Nanobody variants against a carboxymuconolactone decarboxylase-like protein

The starting design is a nanobody that sits on a mostly helical surface of a carboxymuconolactone decarboxylase-like domain-containing protein.

Target: MLKARMKNPAMVIPDVMQPIYALIGAVKKSGVPARTLELVHLRASQINGCGFCVDIGAREMKKAGETDERVFAVAAWRETPYFTDAERAALALAEAATRLSDRADPVPDDVWEEAARHYDEPALAALTLQIALTNLFNRFNVTTRQIAGSARLDARAENR

Starting nanobody: EVQLVESGGGLVQPGGSLRLSCAASGRTISDYLMAWYRQAPGKGRELVAGILPSGTTIYADSVKGRFTISRDNAKNTLYLQMNSLRPEDTAVYYCAAYREQDSFLFLTGGIHGGYWGQGTLVTVSS

Predicted starting complex, target first:
């Protein structure tokens, strides 16, 4: 039976909740489209293997009106026609910035320069912060083995 | 299953106050992440204020110092005291409950993991 190792660390250390929420708010105020922020979140979560994050991210994108094609294709966005050039630049940045340990110079100039063609300095800062926040959530959830869909399963059990 | 019913919304002038209530049934709210969210026309839902099982509260920057979230566990009721209201506070306000494992949804206002009320309209205008 799939089971988490412990409560989410944010619940054990409740003082982290307000700062995390403030950082989320700072990203949302930046003017980067919400759709782009969601693409970045989903892609980073896929790379880090966070099942909890992927499940929630995909479902929230669908609730927000994203097509099946866009949600399904995020993992392989390079070979699909469903994303704008700005979205592709943000996705490339998210991949590189999530894979920091994979190689020296992990976010190369061509990735950065393409993102800079579409986003001004405040937006680039917000994208970088979104990636960092997503990685924080991925680490909390993956390290403690938070199970995708568990809240919905528990809700069904409580009705009996 | 947690059922949530909001009340206390209405029309109020700028600078005024309202107190929203969220009566819960089915389960005690003391074990849940409880929150007030709001949604203005044409905008996404945003977390306004939250209260954790520990009693720790969080607030959106836009409402800090003006709004106070609280709960009465004996009455199984969540409250939002809203003071110094501004026209930009106009929205439908929703009460929500999340299990502890859904803290990410709580912070981002995700719908799939939470229990939600029907909402109560607050209009701030002259």
């Amino acid at each position: 039976m799939l089971k988490a190792r412990m409560k989410n660390p944010a619940m054990v250390i409740p003082d982290v909740m307000q700062p995390i929420y403030a950082l989320i708010g700072a990203v949302k105020k930046s003017g980067v489209p919400a759709r782009t922020l969601e693409l970045v979140h989903l892609r980073a979560s896929q790379i880090n293997g966070c099942g909890f994050c992927v499940d929630i991210g995909a479902r929230e994108m669908k609730k927000a009106g994203e097509t099946d094609e866009r949600v399904f294709a995020v993992a392989a966005w390079r070979e699909t026609p469903y994303f704008t050039d700005a979205e592709r630049a943000a996705l490339a940045l998210a991949e590189a910035a999530t894979r920091l340990s994979d190689r020296a110079d992990p976010v190369p100039d061509d990735v950065w320069e393409e993102a800079a063609r579409h986003y001004d300095e405040p937006a680039l800062a917000a994208l970088t912060l979104q990636i960092a926040l997503t990685n924080l959530f991925n680490r909390f959830n993956v390290t403690t083995r938070q199970i995708a869909g568990s809240a919905r399963l528990d809700a069904r059990a409580e009705n009996r | 299953e947690v059922q949530l019913v909001e009340s206390g919304g209405g029309l109020v002038q700028p600078g005024g106050s309202l107190r929203l209530s969220c009566a819960a049934s089915g389960r005690t709210i003391s074990d849940y992440l409880m929150a007030w969210y709001r949604q203005a026309p044409g905008k996404g839902r945003e977390l306004v204020a939250g209260i954790l099982p520990s009693g720790t509260t969080i607030y959106a920057d836009s409402v800090k110092g003006r709004f106070t979230i609280s709960r009465d566990n004996a009455k199984n009721t969540l409250y939002l005291q809203m003071n110094s209201l501004r026209p930009e506070d106009t929205a439908v306000y929703y009460c929500a409950a999340y299990r502890e494992q859904d803290s990410f949804l709580f912070l981002t206002g995700g719908i799939h993991g939470g229990y939600w009320g029907q909402g109560t309209l607050v209009t701030v205008s002259s």

Numbering is sequential along each chain, not an antibody scheme. CDR2 and nearby framework residues cover target P14, M17, Q18 and Y21. CDR3 shares that patch and extends to target I56, R59, E60, K63 and F137. All structures and binding effects here are computed, not measured. Each variant is made from, and compared with, the best design so far, called the template.

1. I111E changes a CDR3 isoleucine that lies against target K63 and makes a backbone hydrogen bond to target E60. It outperforms the start in silico and becomes the template. Glutamate keeps both contacts and adds a salt bridge to K63, the likely source of the gain.

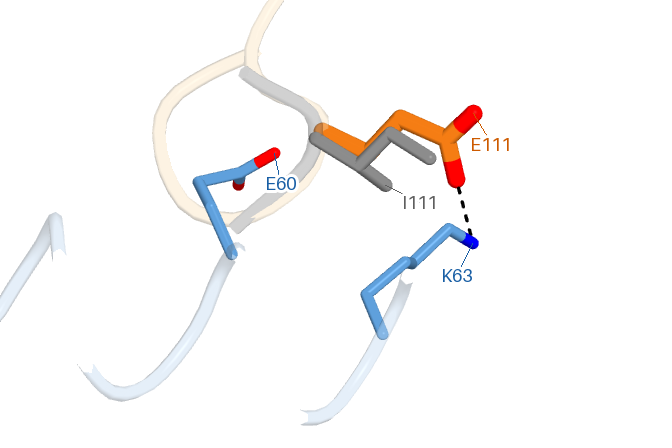
I111E beside target E60 and K63, with the old side chain gray, the new one orange and target residues blue. Only one of the repeated predictions is pictured each time, with dashes for its possible hydrogen bonds; some don't hold up in repeat predictions, and the text doesn't count them.

2. S103V replaces a CDR3 serine that hydrogen-bonds to target N8 and touches M17. It ranks about level, so the template stays. Valine meets target N8, A10, M11 and M17, but the lost hydrogen bond may offset the extra nonpolar contact.

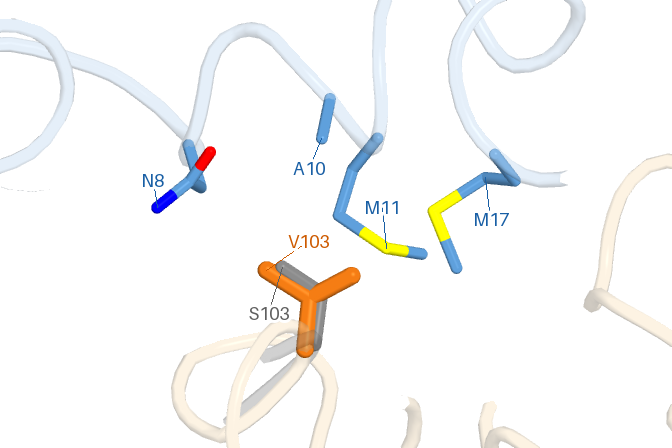
S103V with target N8, A10, M11 and M17.

3. R27H/L105K/G110E alters a CDR1 arginine with no steady partner in the template, a CDR3 leucine resting on target I56, and a glycine grazing target E60. The variant ranks far lower and cannot be placed reliably on the target. A charge beside nonpolar I56 or an acid near E60 could be responsible, though neither is tested alone.

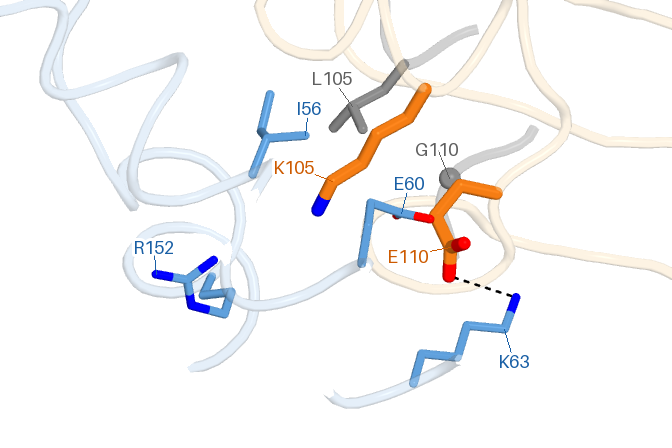
L105K and G110E with target I56, E60, K63 and R152.

4. L33Y/Y115F changes a CDR1 leucine touching target M11 and a CDR3 tyrosine with no stable contact. It underperforms heavily in silico. Y33 still reaches M11, but binder P53 and E100 lose that residue, and binder L52 loses target P14. The larger ring may crowd its neighbors, although Y115F could contribute.

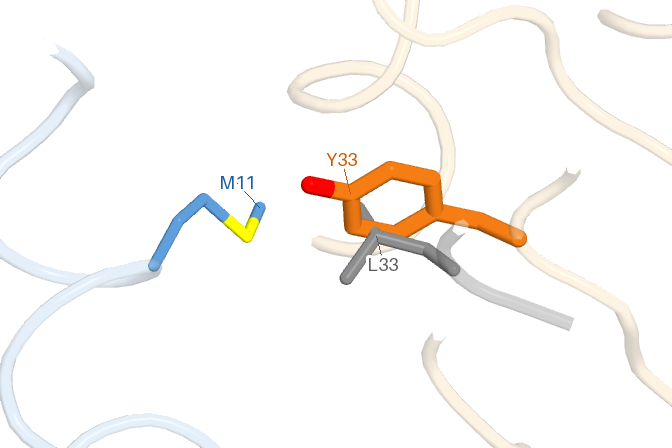
L33Y next to target M11.

5. R99P/E111A replaces a CDR3 arginine, without a steady contact here, and the glutamate paired with target K63. The pair is computed to be unfavorable. Neither new residue holds onto the target. Losing the salt bridge is a plausible cost, and proline may also constrain the loop.

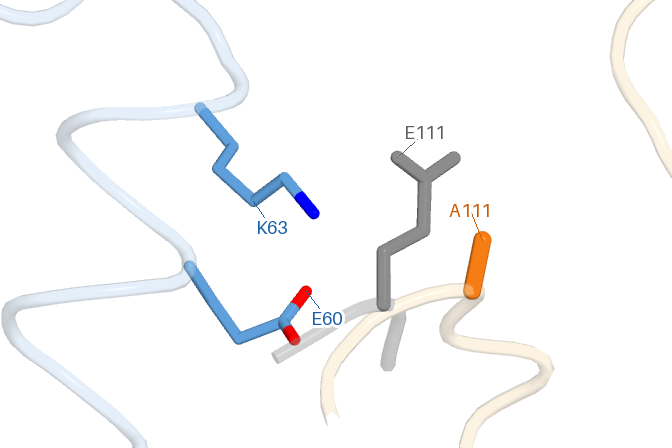
E111A with target E60 and K63.

6. L105W/L107W/H112R alters three CDR3 residues: L105 touches target I56, L107 nestles among target M17, I20, Y21 and I24, and H112 lies against target R59 and E60. It ranks far below the template, and no dependable complex emerges. The tryptophans may be too bulky, and the new arginine may repel R59.

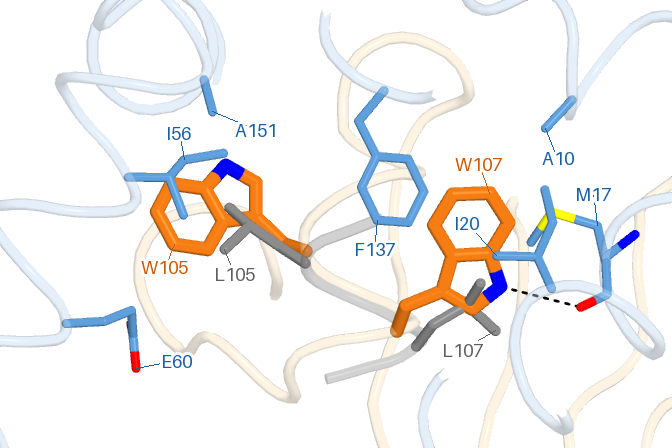
L105W and L107W with target M17, I20, I56 and F137.

7. L33R/L105N/G110L replaces the leucines on target M11 and I56 and the glycine near target E60. The computed effect is strongly unfavorable, with the nanobody's placement left uncertain. Polar groups probably suit those nonpolar contacts poorly, and position 110 may have little room.

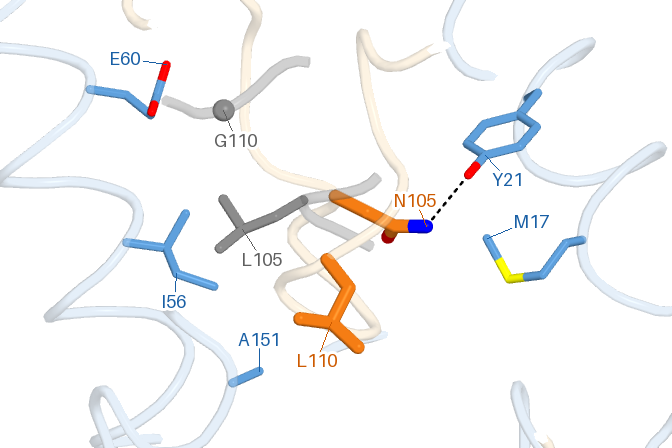
L105N and G110L with target M17, Y21, I56 and E60.

8. E111K reverses the charge of the residue bridged to target K63. It underperforms in silico. The lysine only brushes target E60, and both the salt bridge and the backbone hydrogen bond disappear. Together with I111E, this suggests that an acid best suits the spot beside K63.

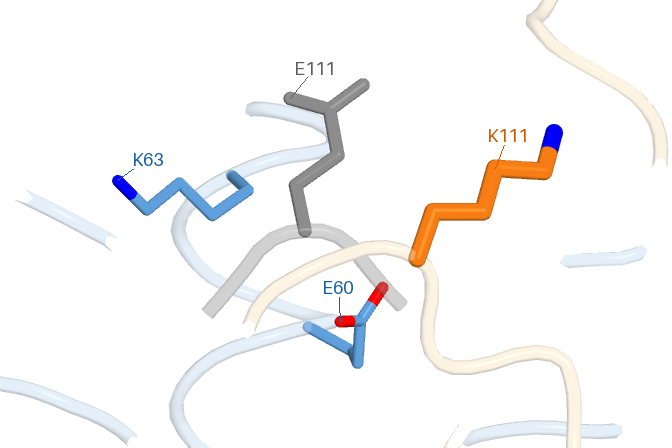
E111K with target E60 and K63.

9. D102N/F104R/H112Y lies within CDR3, where D102 skims target F52 and A151, F104 contacts target A10, F137 and F140, and H112 meets target R59 and E60. The variant ranks higher and is carried forward as the template. R104 forms a salt bridge with target E38 and a hydrogen bond to H41 while staying against F137. Y112 spreads across target I56, R59, E60 and R152, hydrogen-bonding to both arginines. N102 remains peripheral, and binder E100 and E111 lose their salt bridges. The new interactions at 104 and 112 probably outweigh those losses, but no single mutation can take the credit.

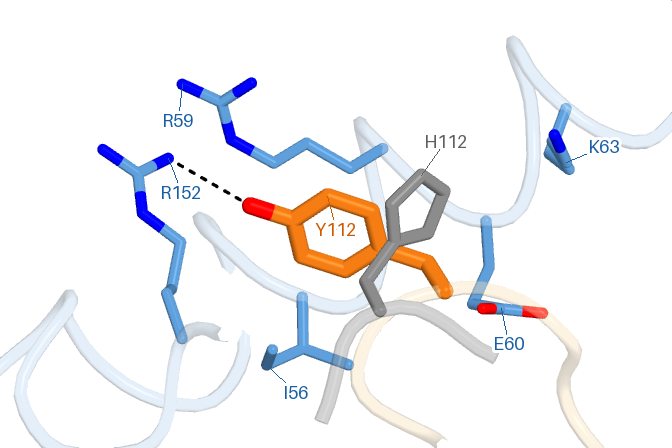
H112Y with target I56, R59, E60 and R152.

10. S103V/Y115T changes a serine that now touches just target M17 and a tyrosine that now rests on target L153. It outperforms the template by a wide margin in silico and replaces it. V103 contacts target N8, A10 and M17, T115 has no steady partner, and binder P53 regains target M11. Valine may help now because serine no longer has a hydrogen bond to give up. However, S103V alone is neutral in variant 2, so Y115T or the combination could equally matter.

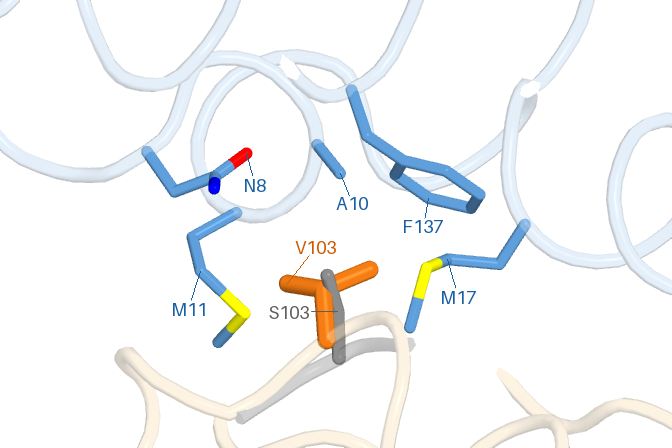
S103V with target N8, A10, M17 and F137.

11. Q101F replaces a CDR3 glutamine lying against target F52. This mutation is computed to be unfavorable. The ring settles instead on target N8, A10, M11 and M17, while binder E100 loses target K7 and M11, and binder L52 loses M17. It seems to compete for a surface that is already covered.

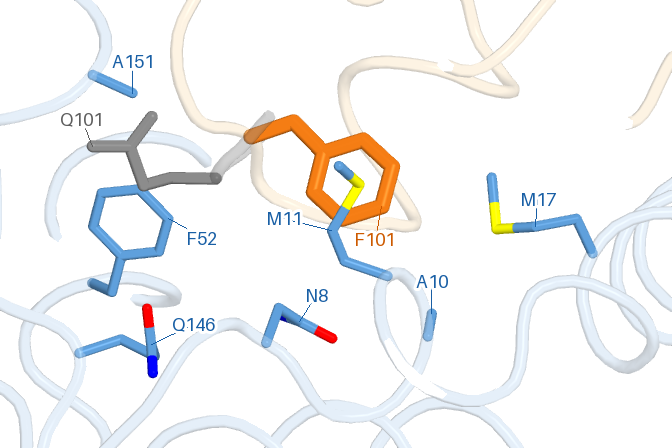
Q101F with target N8, A10, M11, M17 and F52.

12. L52M/Y112F changes a CDR2 leucine on target P14 and M17 and the tyrosine hydrogen-bonded to target R59 and R152. The ranking hardly moves, and the template is kept. M52 adds target M11, while F112 keeps the ring contacts without the side-chain hydrogen bonds. The ring may matter more than its hydroxyl, unless the two mutations cancel.

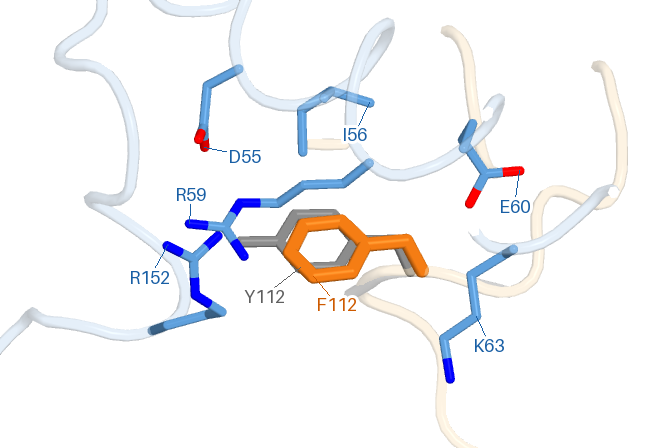
Y112F with target I56, R59, E60 and R152.

13. R104K swaps the arginine that engages target E38, H41 and F137. It is computed to be neutral, so arginine stays. Lysine preserves the salt bridge and packing but not the hydrogen bond to H41, suggesting that a positive charge on a long side chain is enough.

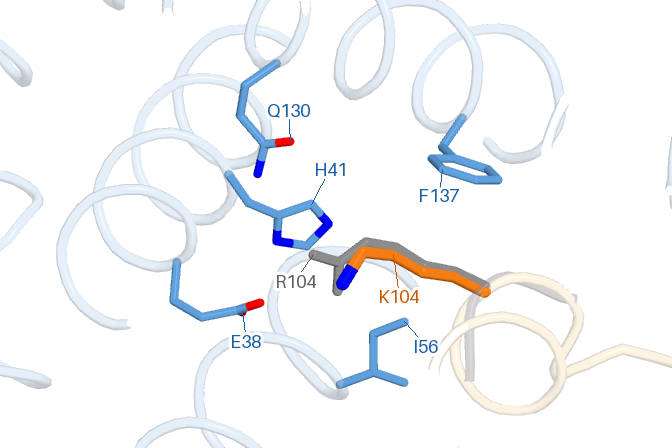
R104K with target E38, H41 and F137.

14. R99S shortens an arginine in glancing contact with target A151. It ranks alongside the template and is not adopted. Serine hydrogen-bonds to the A151 backbone, but binder Y112 loses its hydrogen bond to target R152, possibly an even trade.

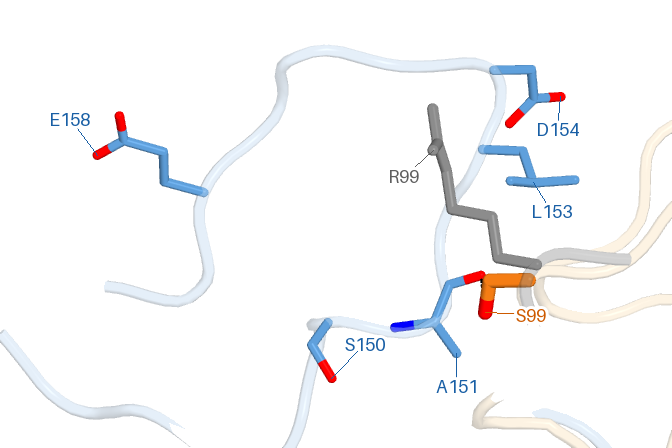
R99S with target S150, A151 and L153.

15. R99N puts an amide at that same position near target A151. The computed result is essentially unchanged, and R99 remains. Asparagine hydrogen-bonds to the backbone of target S150, A151 and R152 and touches L153. The contacts do not explain why this brings no gain.

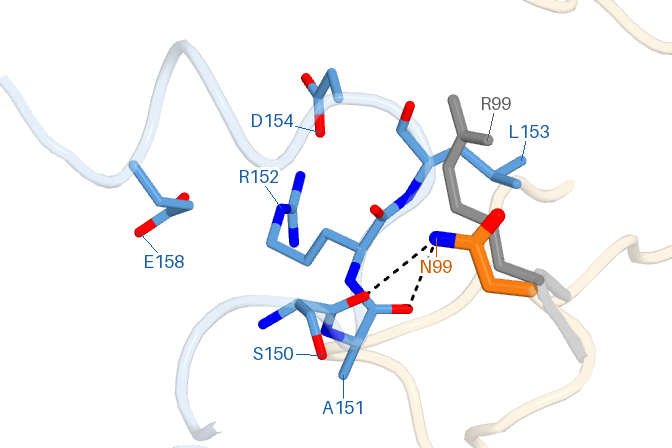
R99N with target S150, A151, R152 and L153.

16. S54T adds a methyl group to a CDR2 serine that just reaches target P14. It performs like the template in silico and is set aside. Threonine sits more fully against P14, apparently too small a change to matter.

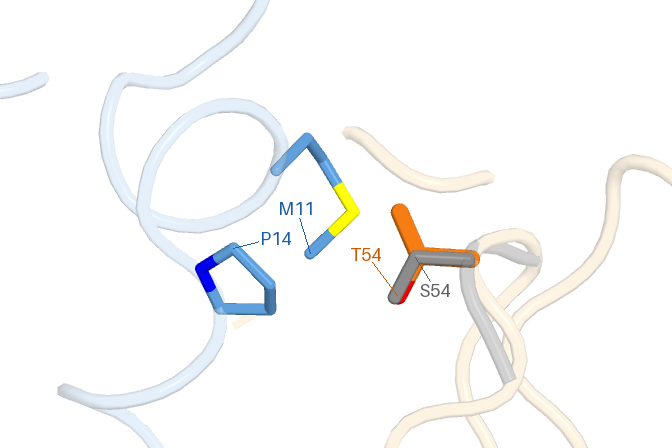
S54T with target M11 and P14.

17. V103R/R104N replaces the valine on target N8, A10 and M17 and the arginine paired with target E38. It ranks far lower, with no trustworthy binding geometry. Arginine probably fits the small, largely nonpolar site poorly, and asparagine cannot form the salt bridge, but the two effects are not separated.

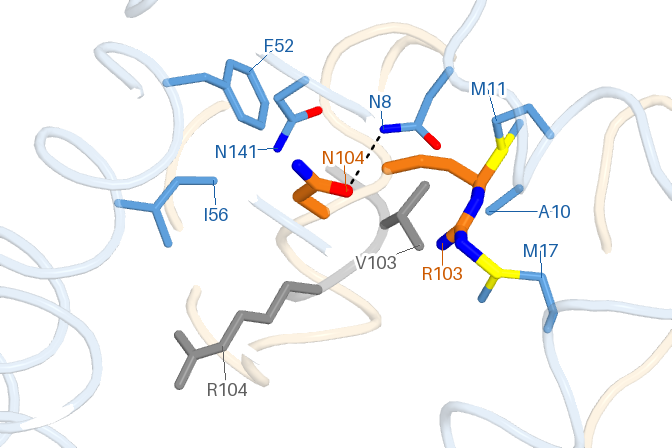
V103R and R104N with target N8, A10, M11 and M17.

The best design overall is variant 10, which carries D102N/S103V/F104R/I111E/H112Y/Y115T. It ranks far higher than the start, and its interface is predicted with confidence.

Final nanobody: EVQLVESGGGLVQPGGSLRLSCAASGRTISDYLMAWYRQAPGKGRELVAGILPSGTTIYADSVKGRFTISRDNAKNTLYLQMNSLRPEDTAVYYCAAYREQNVRLFLTGGEYGGTWGQGTLVTVSS

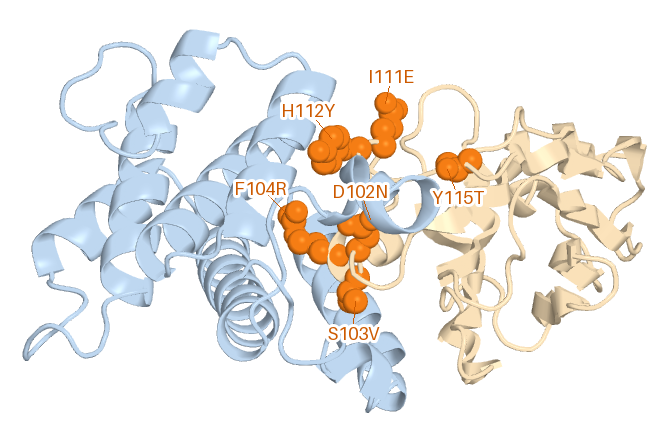
The final complex, with the target pale blue, the binder pale orange and side chains that differ from the start as orange spheres.

Against this target, the predictions favor a nonpolar core over target M11, P14, M17, I20, Y21 and I24, supplied by binder L33, L47, L52, I58, V103, F106 and L107, with binder L105 on target I56. Around it, they favor arginine or lysine at binder 104 facing target E38, and an aromatic ring at 112 across target I56, R59 and R152. Glutamate is the preferred residue tried at 111, although its salt bridge to target K63 is absent from the final model. Binder positions 54 and 99 accept small polar replacements without benefit.

The predictions argue against lysine at binder 111 and phenylalanine at 101. They also disfavor bulky, charged or polar replacements for the leucines at 33 and 105, tryptophan at 107, arginine at 103 and the loss of G110, though that evidence comes only from combined mutations.